Mutations in a minibinder against a SMODS-associated protein

The target is the SMODS-associated and fused to various effectors domain-containing protein.

Target sequence: MTNKFTLGLCQKRHDIKAVDTYIFNDGDIKFPIDPQMLRTTVAKRFHDLGIKQGADLTLFVTGLTPALTAVIRICFKNSITLTLMHYDNDSGNYIPDKIFTGNDVCYDIEYPAWVACP

Starting binder sequence: YNDDDIDDDVFDLFVDLIAGRRELRKNGKFGKKKKEIIKYIEENYDPKETKLGKVLLKILEKL

Predicted starting complex, target first:
Amino acid sequence: MTNKFTLGLCQKRHDIKAVDTYIFNDGDIKFPIDPQMLRTTVAKRFHDLGIKQGADLTLFVTGLTPALTAVIRICFKNSITLTLMHYDNDSGNYIPDKIFTGNDVCYDIEYPAWVACP
Amino acid sequence: YNDDDIDDDVFDLFVDLIAGRRELRKNGKFGKKKKEIIKYIEENYDPKETKLGKVLLKILEKL
């Protein structure tokens, strides 16, 4: 089973060809923003995609900052290696930004049941 | 779980720094913001006493 994932953060009108799928599809984010609900959505989406503790995520950053912070938090708490891809307007390319490895964030404190439930 | 993880204020500061890293680097403010967060962690946590503080300082050193 693969442990490397290339995802887009928020689905946009113009798809990013490099990603397999998105964490937040159109309509998944409800307003007003609830950061805990965003984190719950990320955790559920990771579970559905088979993204487990120790995975390696490359995330194309699109859309909302609160959605990004939710992903960073879940990756940190689950020892998931995180690389962000940022769009650079000057070059027209996505620029990689390696944030941490799973080993850096070896954080074995359990999340609430919706994240860590066996 | 560990009670020292209940204080989300420090973790939220760290997460916000990462989320804003590109913009802060473009504006030349990343180094200052990083130093402020490191100082806050050191003033409010003893790294010998908290796993989260130790992990956060380790990561911030690399950024």

Every structure and effect described here is a computed prediction, and none rests on a binding measurement.

The starting binder serves as the first template, and the first mutant changes its Tyr1 to Asn. The tyrosine sits in a terminal loop and only grazes target Ile109. In short, this mutation is predicted to give much better binding. Asn1 makes no lasting contact with the target, so the contacts do not explain the gain. This mutant becomes the template.

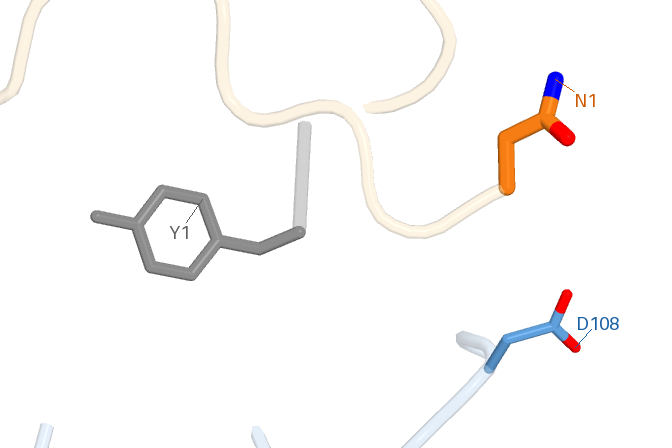
Binder Tyr1 to Asn near target Asp108, with the old side chain in gray, the new one in orange and the target residue in blue. Only one of the repeated predictions is pictured each time, with dashes for its possible hydrogen bonds; only those that persist from model to model count as bonds in the text.

The next mutant changes binder Asn2 to Ser in the same loop and Glu23 to Asp in helix 1. Neither original residue steadily touches the target. With both installed, the design is expected to be a roughly equivalent binder. The new residues also stay clear of the target, and binder Ile59 loses contact with target Phe76 at no apparent cost. The template is kept.

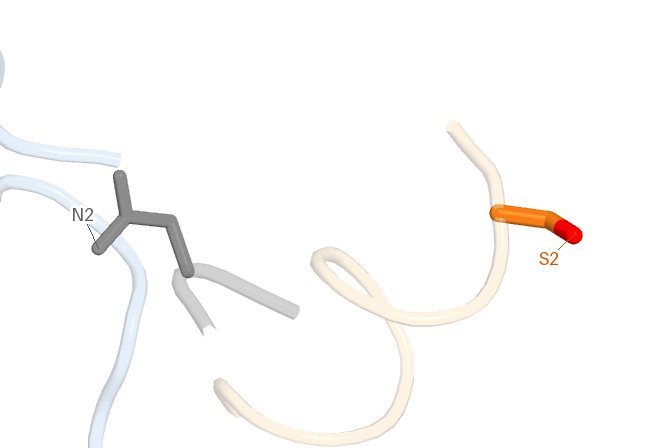
Binder Asn2 to Ser, with no target residue near enough to be shown.

Binder Leu52, which lies against target Phe76 from helix 3, is changed to Thr. Applied to the template, this mutation is predicted to be highly detrimental to binding. Thr52 still reaches Phe76, but the binder shifts and its Ala19 leaves target Leu68. A shorter, polar, beta-branched side chain probably supports both the helix and the packing around the aromatic ring less well. Leu52 stays.

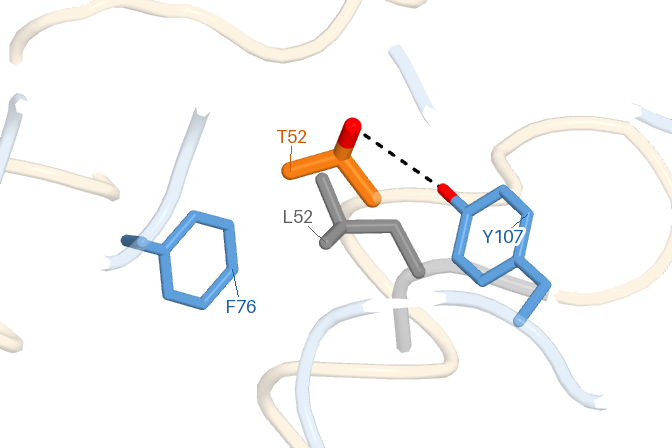
Binder Leu52 to Thr beside target Phe76 and Tyr107.

Another mutant combines binder Asn1 to Trp, Phe11 to Glu and Ala19 to Ser. Asn1 has no steady partner, while in helix 1 Phe11 rests on target Arg73, Phe76 and Lys77, and Ala19 on target Leu68. The prediction for this set is much worse binding. No reliable bound arrangement emerges, so new contacts cannot be assigned. Glutamate might seem to suit the two basic target residues, but it would remove nonpolar cover from their aliphatic stems and from Phe76. The other mutations may contribute, and none is kept.

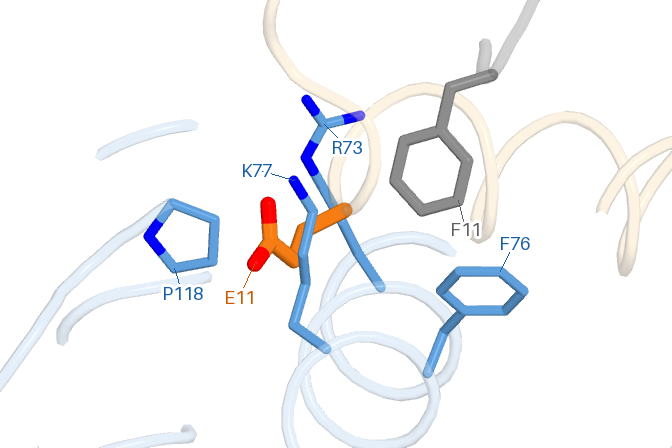
Binder Phe11 to Glu, overlaid on the template complex near target Arg73, Phe76 and Lys77.

Binder Arg22 to Asn is paired with Ile59 to Tyr. Arg22 lies against target His86 and hydrogen bonds to the backbone of target Tyr87, while Ile59 touches target Phe76, Phe100 and Asp104. With this pair in place, the design is expected to be a far inferior binder. It cannot be placed on the target with confidence. Asparagine may be too short to replace arginine, or tyrosine too large for the isoleucine site. The template is unchanged.

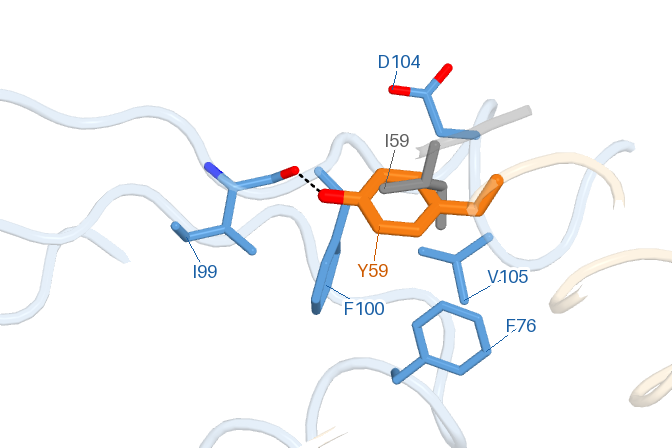
Binder Ile59 to Tyr among target Phe76, Ile99, Phe100, Asp104 and Val105.

Binder Asn2, a loop residue with no stable target contact, is changed to Thr. This mutation is predicted to be neutral for binding. Thr2 finds no partner either, which, together with the earlier serine, suggests that this position tolerates small polar side chains. The template retains Asn2.

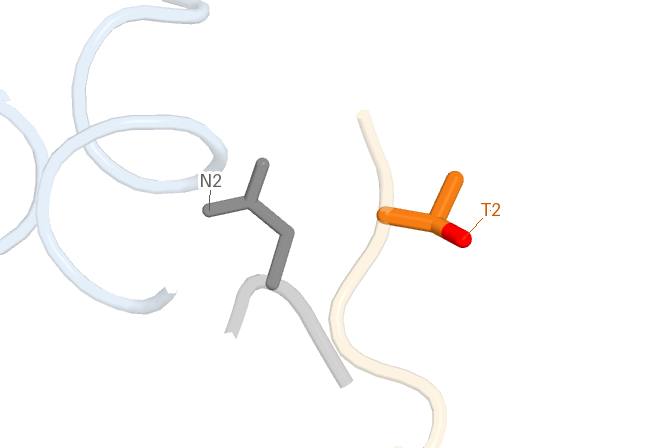
Binder Asn2 to Thr, with no target residue within drawing range.

The next mutant carries binder Asn1 to Arg, Phe11 to Leu and Arg22 to Leu. Asn1 is free of the target, Phe11 covers target Arg73, Phe76 and Lys77, and Arg22 engages target His86 and the Tyr87 backbone. In brief, the computed result is worse binding. Arg1 stays free and Leu11 keeps the partners of the phenylalanine, whereas Leu22 touches His86 without the hydrogen bond. That loss may outweigh the contacts gained, a salt bridge from binder Asp8 to target Arg73 and packing of binder Phe14 on target Phe100, although Arg1 could also matter. The set is dropped.

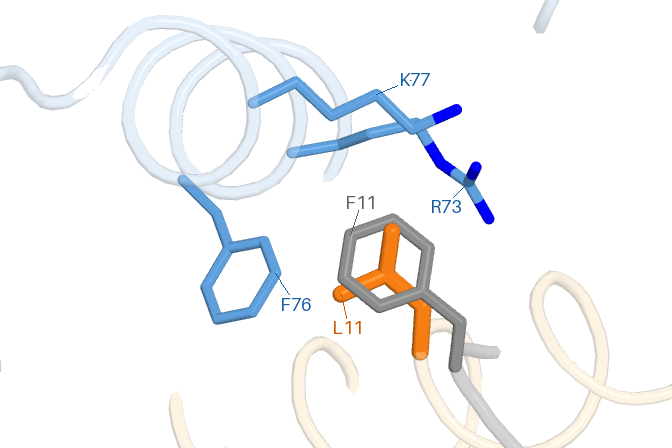
Binder Phe11 to Leu against target Arg73, Phe76 and Lys77.

Binder Phe11 to Leu is then combined with Leu56 to Ile in helix 3. Both original residues touch target Phe76, and Phe11 also meets target Arg73 and Lys77. With these installed, the design is expected to be a superior binder. Both replacements keep those contacts, and binder Asp8 gains the salt bridge to Arg73. That bridge also appears in poorer mutants, including Leu52 to Thr, so a better nonpolar fit around Phe76 may be the stronger explanation. Neither mutation can be credited alone, and both enter the template.

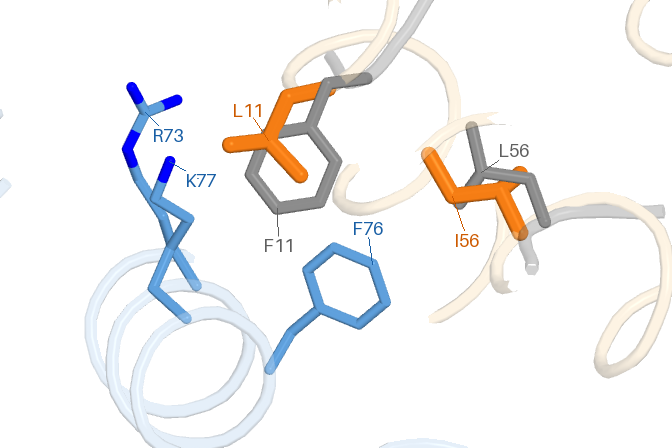
Binder Phe11 to Leu and Leu56 to Ile around target Arg73, Phe76 and Lys77.

Binder Ile59, in contact with target Phe76, Phe100 and Asp104, is shortened to Val. On the new template, this mutation is predicted to be about neutral for binding. Val59 retains only Phe100, while binder Lys62 now leans on target Asp104 and may offset the lost packing. Ile59 is kept.

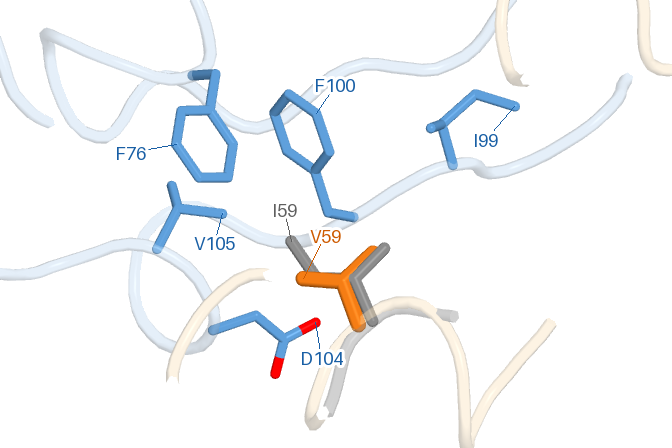
Binder Ile59 to Val with target Phe76, Ile99, Phe100, Asp104 and Val105.

A mutant in binder helix 1 changes Asp8 to Leu, Leu11 to Tyr and Arg21 to Leu. Asp8 pairs with target Arg73, Leu11 lies on target Arg73, Phe76 and Lys77, and Arg21 both packs against and forms a salt bridge with target Asp97. The forecast for the three together is much worse binding. No dependable complex is modelled. Leucine cannot form either salt bridge, which plausibly loosens the helix at two separate points, and the tyrosine hydroxyl may add a penalty. The template stands.

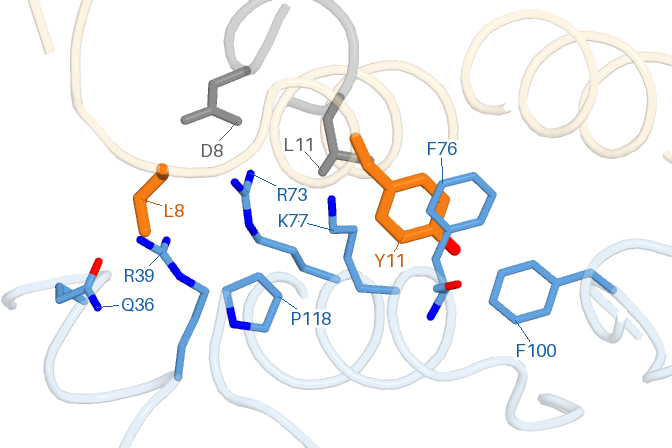
Binder Leu11 to Tyr and Asp8 to Leu, overlaid on the template complex with target residues including Arg73, Phe76 and Lys77.

Binder Asp4 to Asn accompanies Val15 to Ile. Asp4 is a loop residue without a steady partner, and Val15 sits in helix 1 against target Thr69, Ile72 and Arg73. Carrying both, the design is expected to be a comparable binder. Asn4 remains free and Ile15 meets the same residues as valine, though binder Leu11 loses target Lys77. The site appears to accept one more carbon without benefit, and neither mutation is adopted.

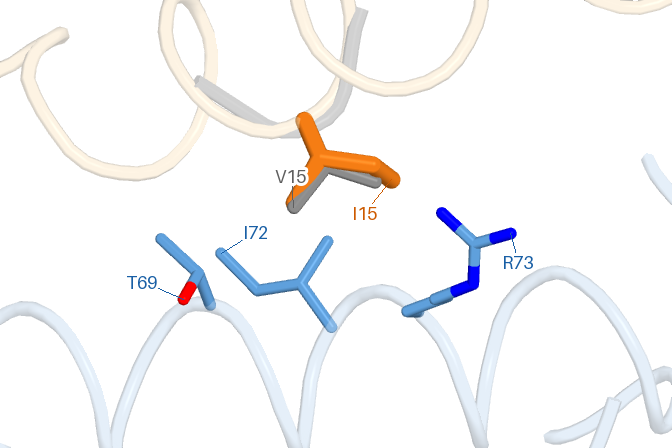
Binder Val15 to Ile facing target Thr69, Ile72 and Arg73.

The next mutant changes binder Val15 to Trp and Ile59 to Arg. Val15 faces target Thr69, Ile72 and Arg73, and Ile59 faces target Phe76, Phe100 and Asp104. Together these mutations are predicted to be severely detrimental to binding. The position of the binder becomes uncertain. Tryptophan may crowd the target helix, and arginine would bring a charge beside two aromatic rings, even with Asp104 nearby. Either could be responsible, and both are discarded.

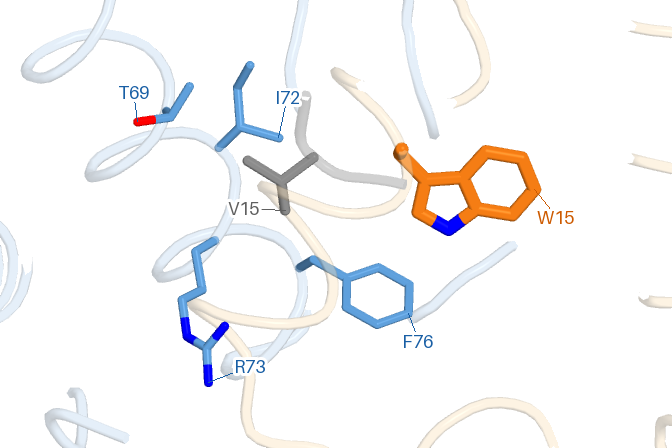
Binder Val15 to Trp, overlaid on the template complex by target Thr69, Ile72, Arg73 and Phe76.

Binder Phe14, which reaches from helix 1 to target Phe76 and Phe100, is changed to Ser. Put briefly, much worse binding is predicted. Ser14 only brushes Phe76, and binder Arg21 no longer packs against target Asp97. As this mutation is made alone, the loss traces to position 14, where a small polar group probably leaves the aromatic patch poorly covered. Phe14 is retained.

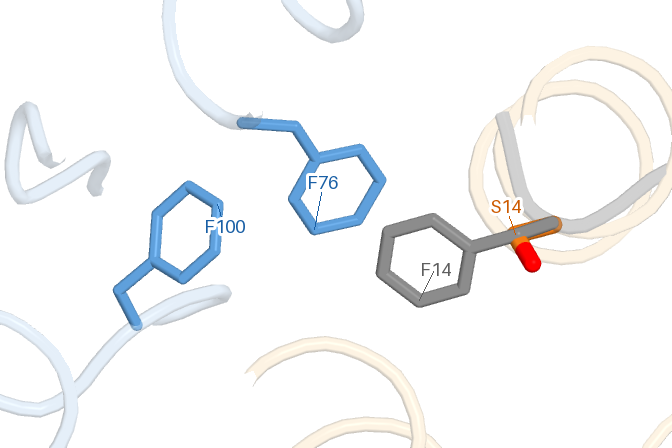
Binder Phe14 to Ser opposite target Phe76 and Phe100.

Binder Asp8 to Glu is combined with the reversion of Leu11 to Phe. Asp8 forms a salt bridge with target Arg73, and Leu11 touches target Arg73, Phe76 and Lys77. With these two installed, the design is modelled as an essentially equivalent binder. Glu8 preserves the bridge, and Phe11 contacts Arg73 and Phe76 but not Lys77. Both positions seem to accept a chemically similar residue. This hints that binder Ile56 contributes to the earlier gain, although Glu8 clouds the comparison. The template does not change.

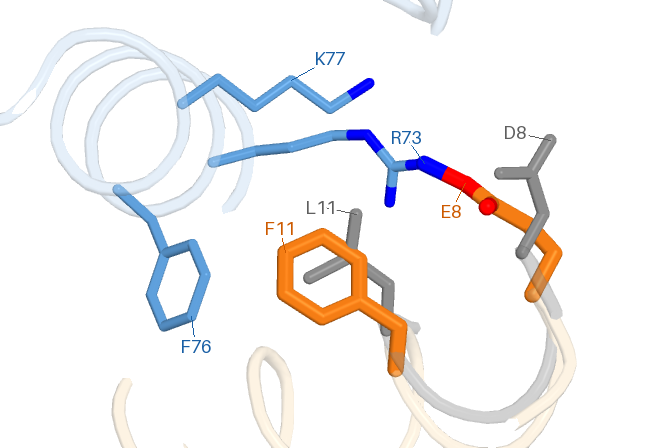
Binder Leu11 to Phe and Asp8 to Glu near target Arg73, Phe76 and Lys77.

Binder Phe14, the partner of target Phe76 and Phe100, is next changed to Trp. Applied to the template, this mutation is predicted to be strongly detrimental to binding. Trp14 keeps both partners, but packing is lost between binder Leu11 and target Lys77 and between binder Arg21 and target Asp97. The larger ring may disturb the seating of helix 1. With the serine result, this suggests a site sized for phenylalanine, which stays.

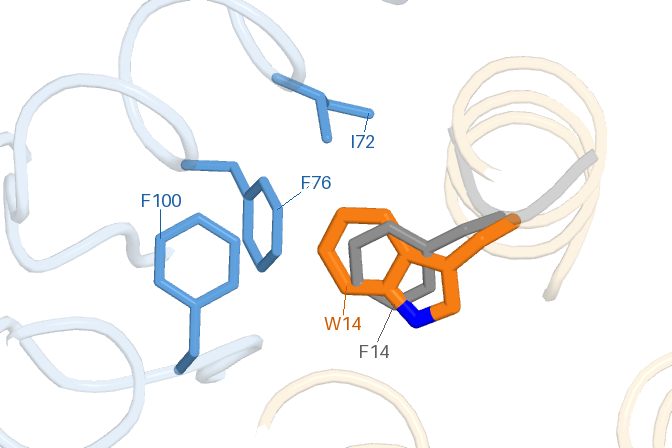
Binder Phe14 to Trp beside target Ile72, Phe76 and Phe100.

Another mutant joins binder Asp8 to Glu with Lys51 to Arg and Val55 to Ser, the latter two in helix 3. Asp8 pairs with target Arg73, Lys51 has no stable partner, and Val55 lies on target Phe76 and Val105. The predicted result for this set is better binding. Glu8 keeps the salt bridge and Arg51 packs against target Asp108. Ser55 gives up Val105, still touches Phe76, and hydrogen bonds to the backbone of target Asp104. The new helix 3 contacts are a plausible source of the gain, though no mutation is isolated. All three pass into the template.

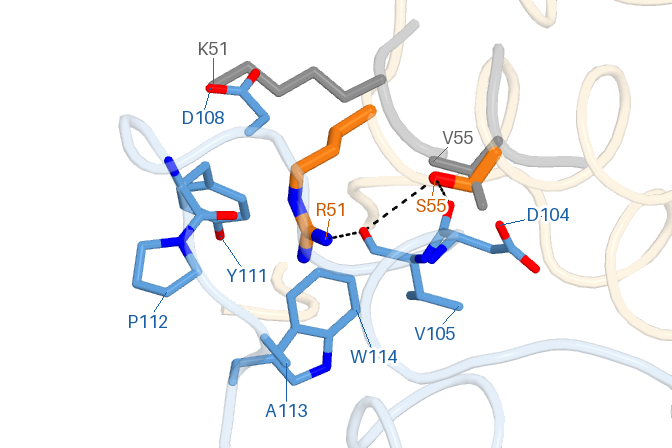
Binder Val55 to Ser and Lys51 to Arg with target residues including Asp104, Val105 and Asp108.

Binder Asn2 to Ile is paired with Val15 to Trp. Asn2 has no steady contact, while Val15 sits against target Thr69, Ile72 and Arg73. With both in place, the design is expected to be a far inferior binder. No trustworthy bound structure results. Position 2 tolerates the earlier, polar replacements and both Trp15 mutants fare badly, so excess bulk at position 15 is the likelier cause. The template is kept.

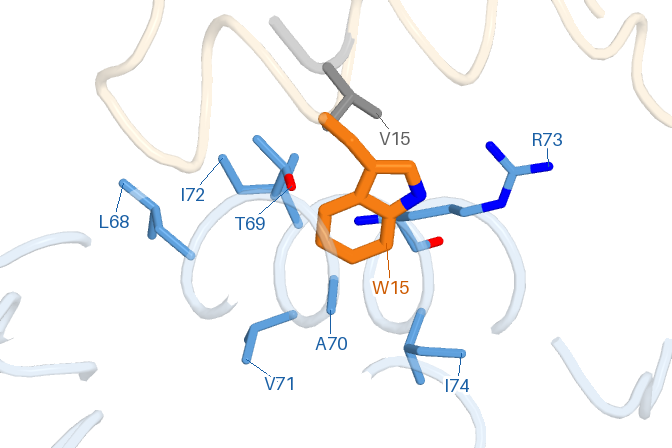
Binder Val15 to Trp, overlaid on the template complex along target residues Leu68 through Ile74.

The best design carries Tyr1 to Asn, Asp8 to Glu, Phe11 to Leu, Lys51 to Arg, Val55 to Ser and Leu56 to Ile. Its interface is modelled with confidence, and it is predicted to bind far better than the starting binder.

Final binder sequence: NNDDDIDEDVLDLFVDLIAGRRELRKNGKFGKKKKEIIKYIEENYDPKETRLGKSILKILEKL

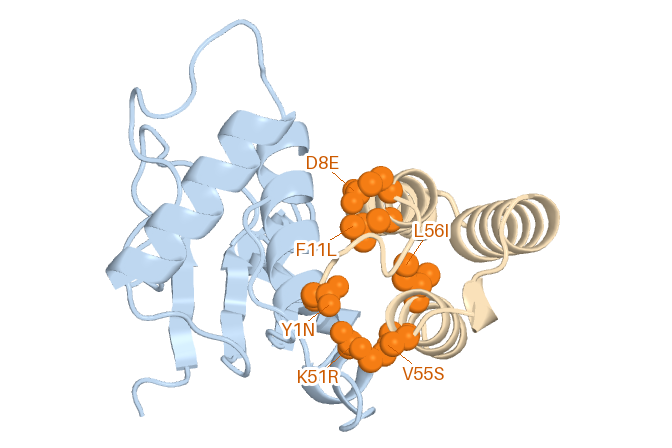
The final complex, with the target in pale blue, the binder in pale orange and the side chains that differ from the start as orange spheres.

The predictions favor a binder that surrounds target Phe76 and neighboring Phe100 with closely sized nonpolar side chains from helices 1 and 3. On the binder, that means Phe at position 14, Leu or Phe at 11, Leu at 52, Ile at 56, and Ile or Val at 59, with Val or Ile at 15 against the target helix bearing Ile72.

Around this core, the favored design supplies polar partners. Binder Glu8 and Asp12 pair with target Arg73, binder Arg21 and Arg25 with target Asp97, binder Arg22 with target Asp88, and binder Lys62 with target Asp104. Binder Ser55 and Arg51 add contacts to the target's Asp104 backbone and Asp108. Asn is preferred to Tyr at binder position 1, for no evident structural reason.

The predictions disfavor Ser or Trp at binder position 14 and Thr at 52. Less directly, the combined mutants argue against Trp at 15, Glu or Tyr at 11, Tyr or Arg at 59, and removal of the charges at 8, 21 and 22.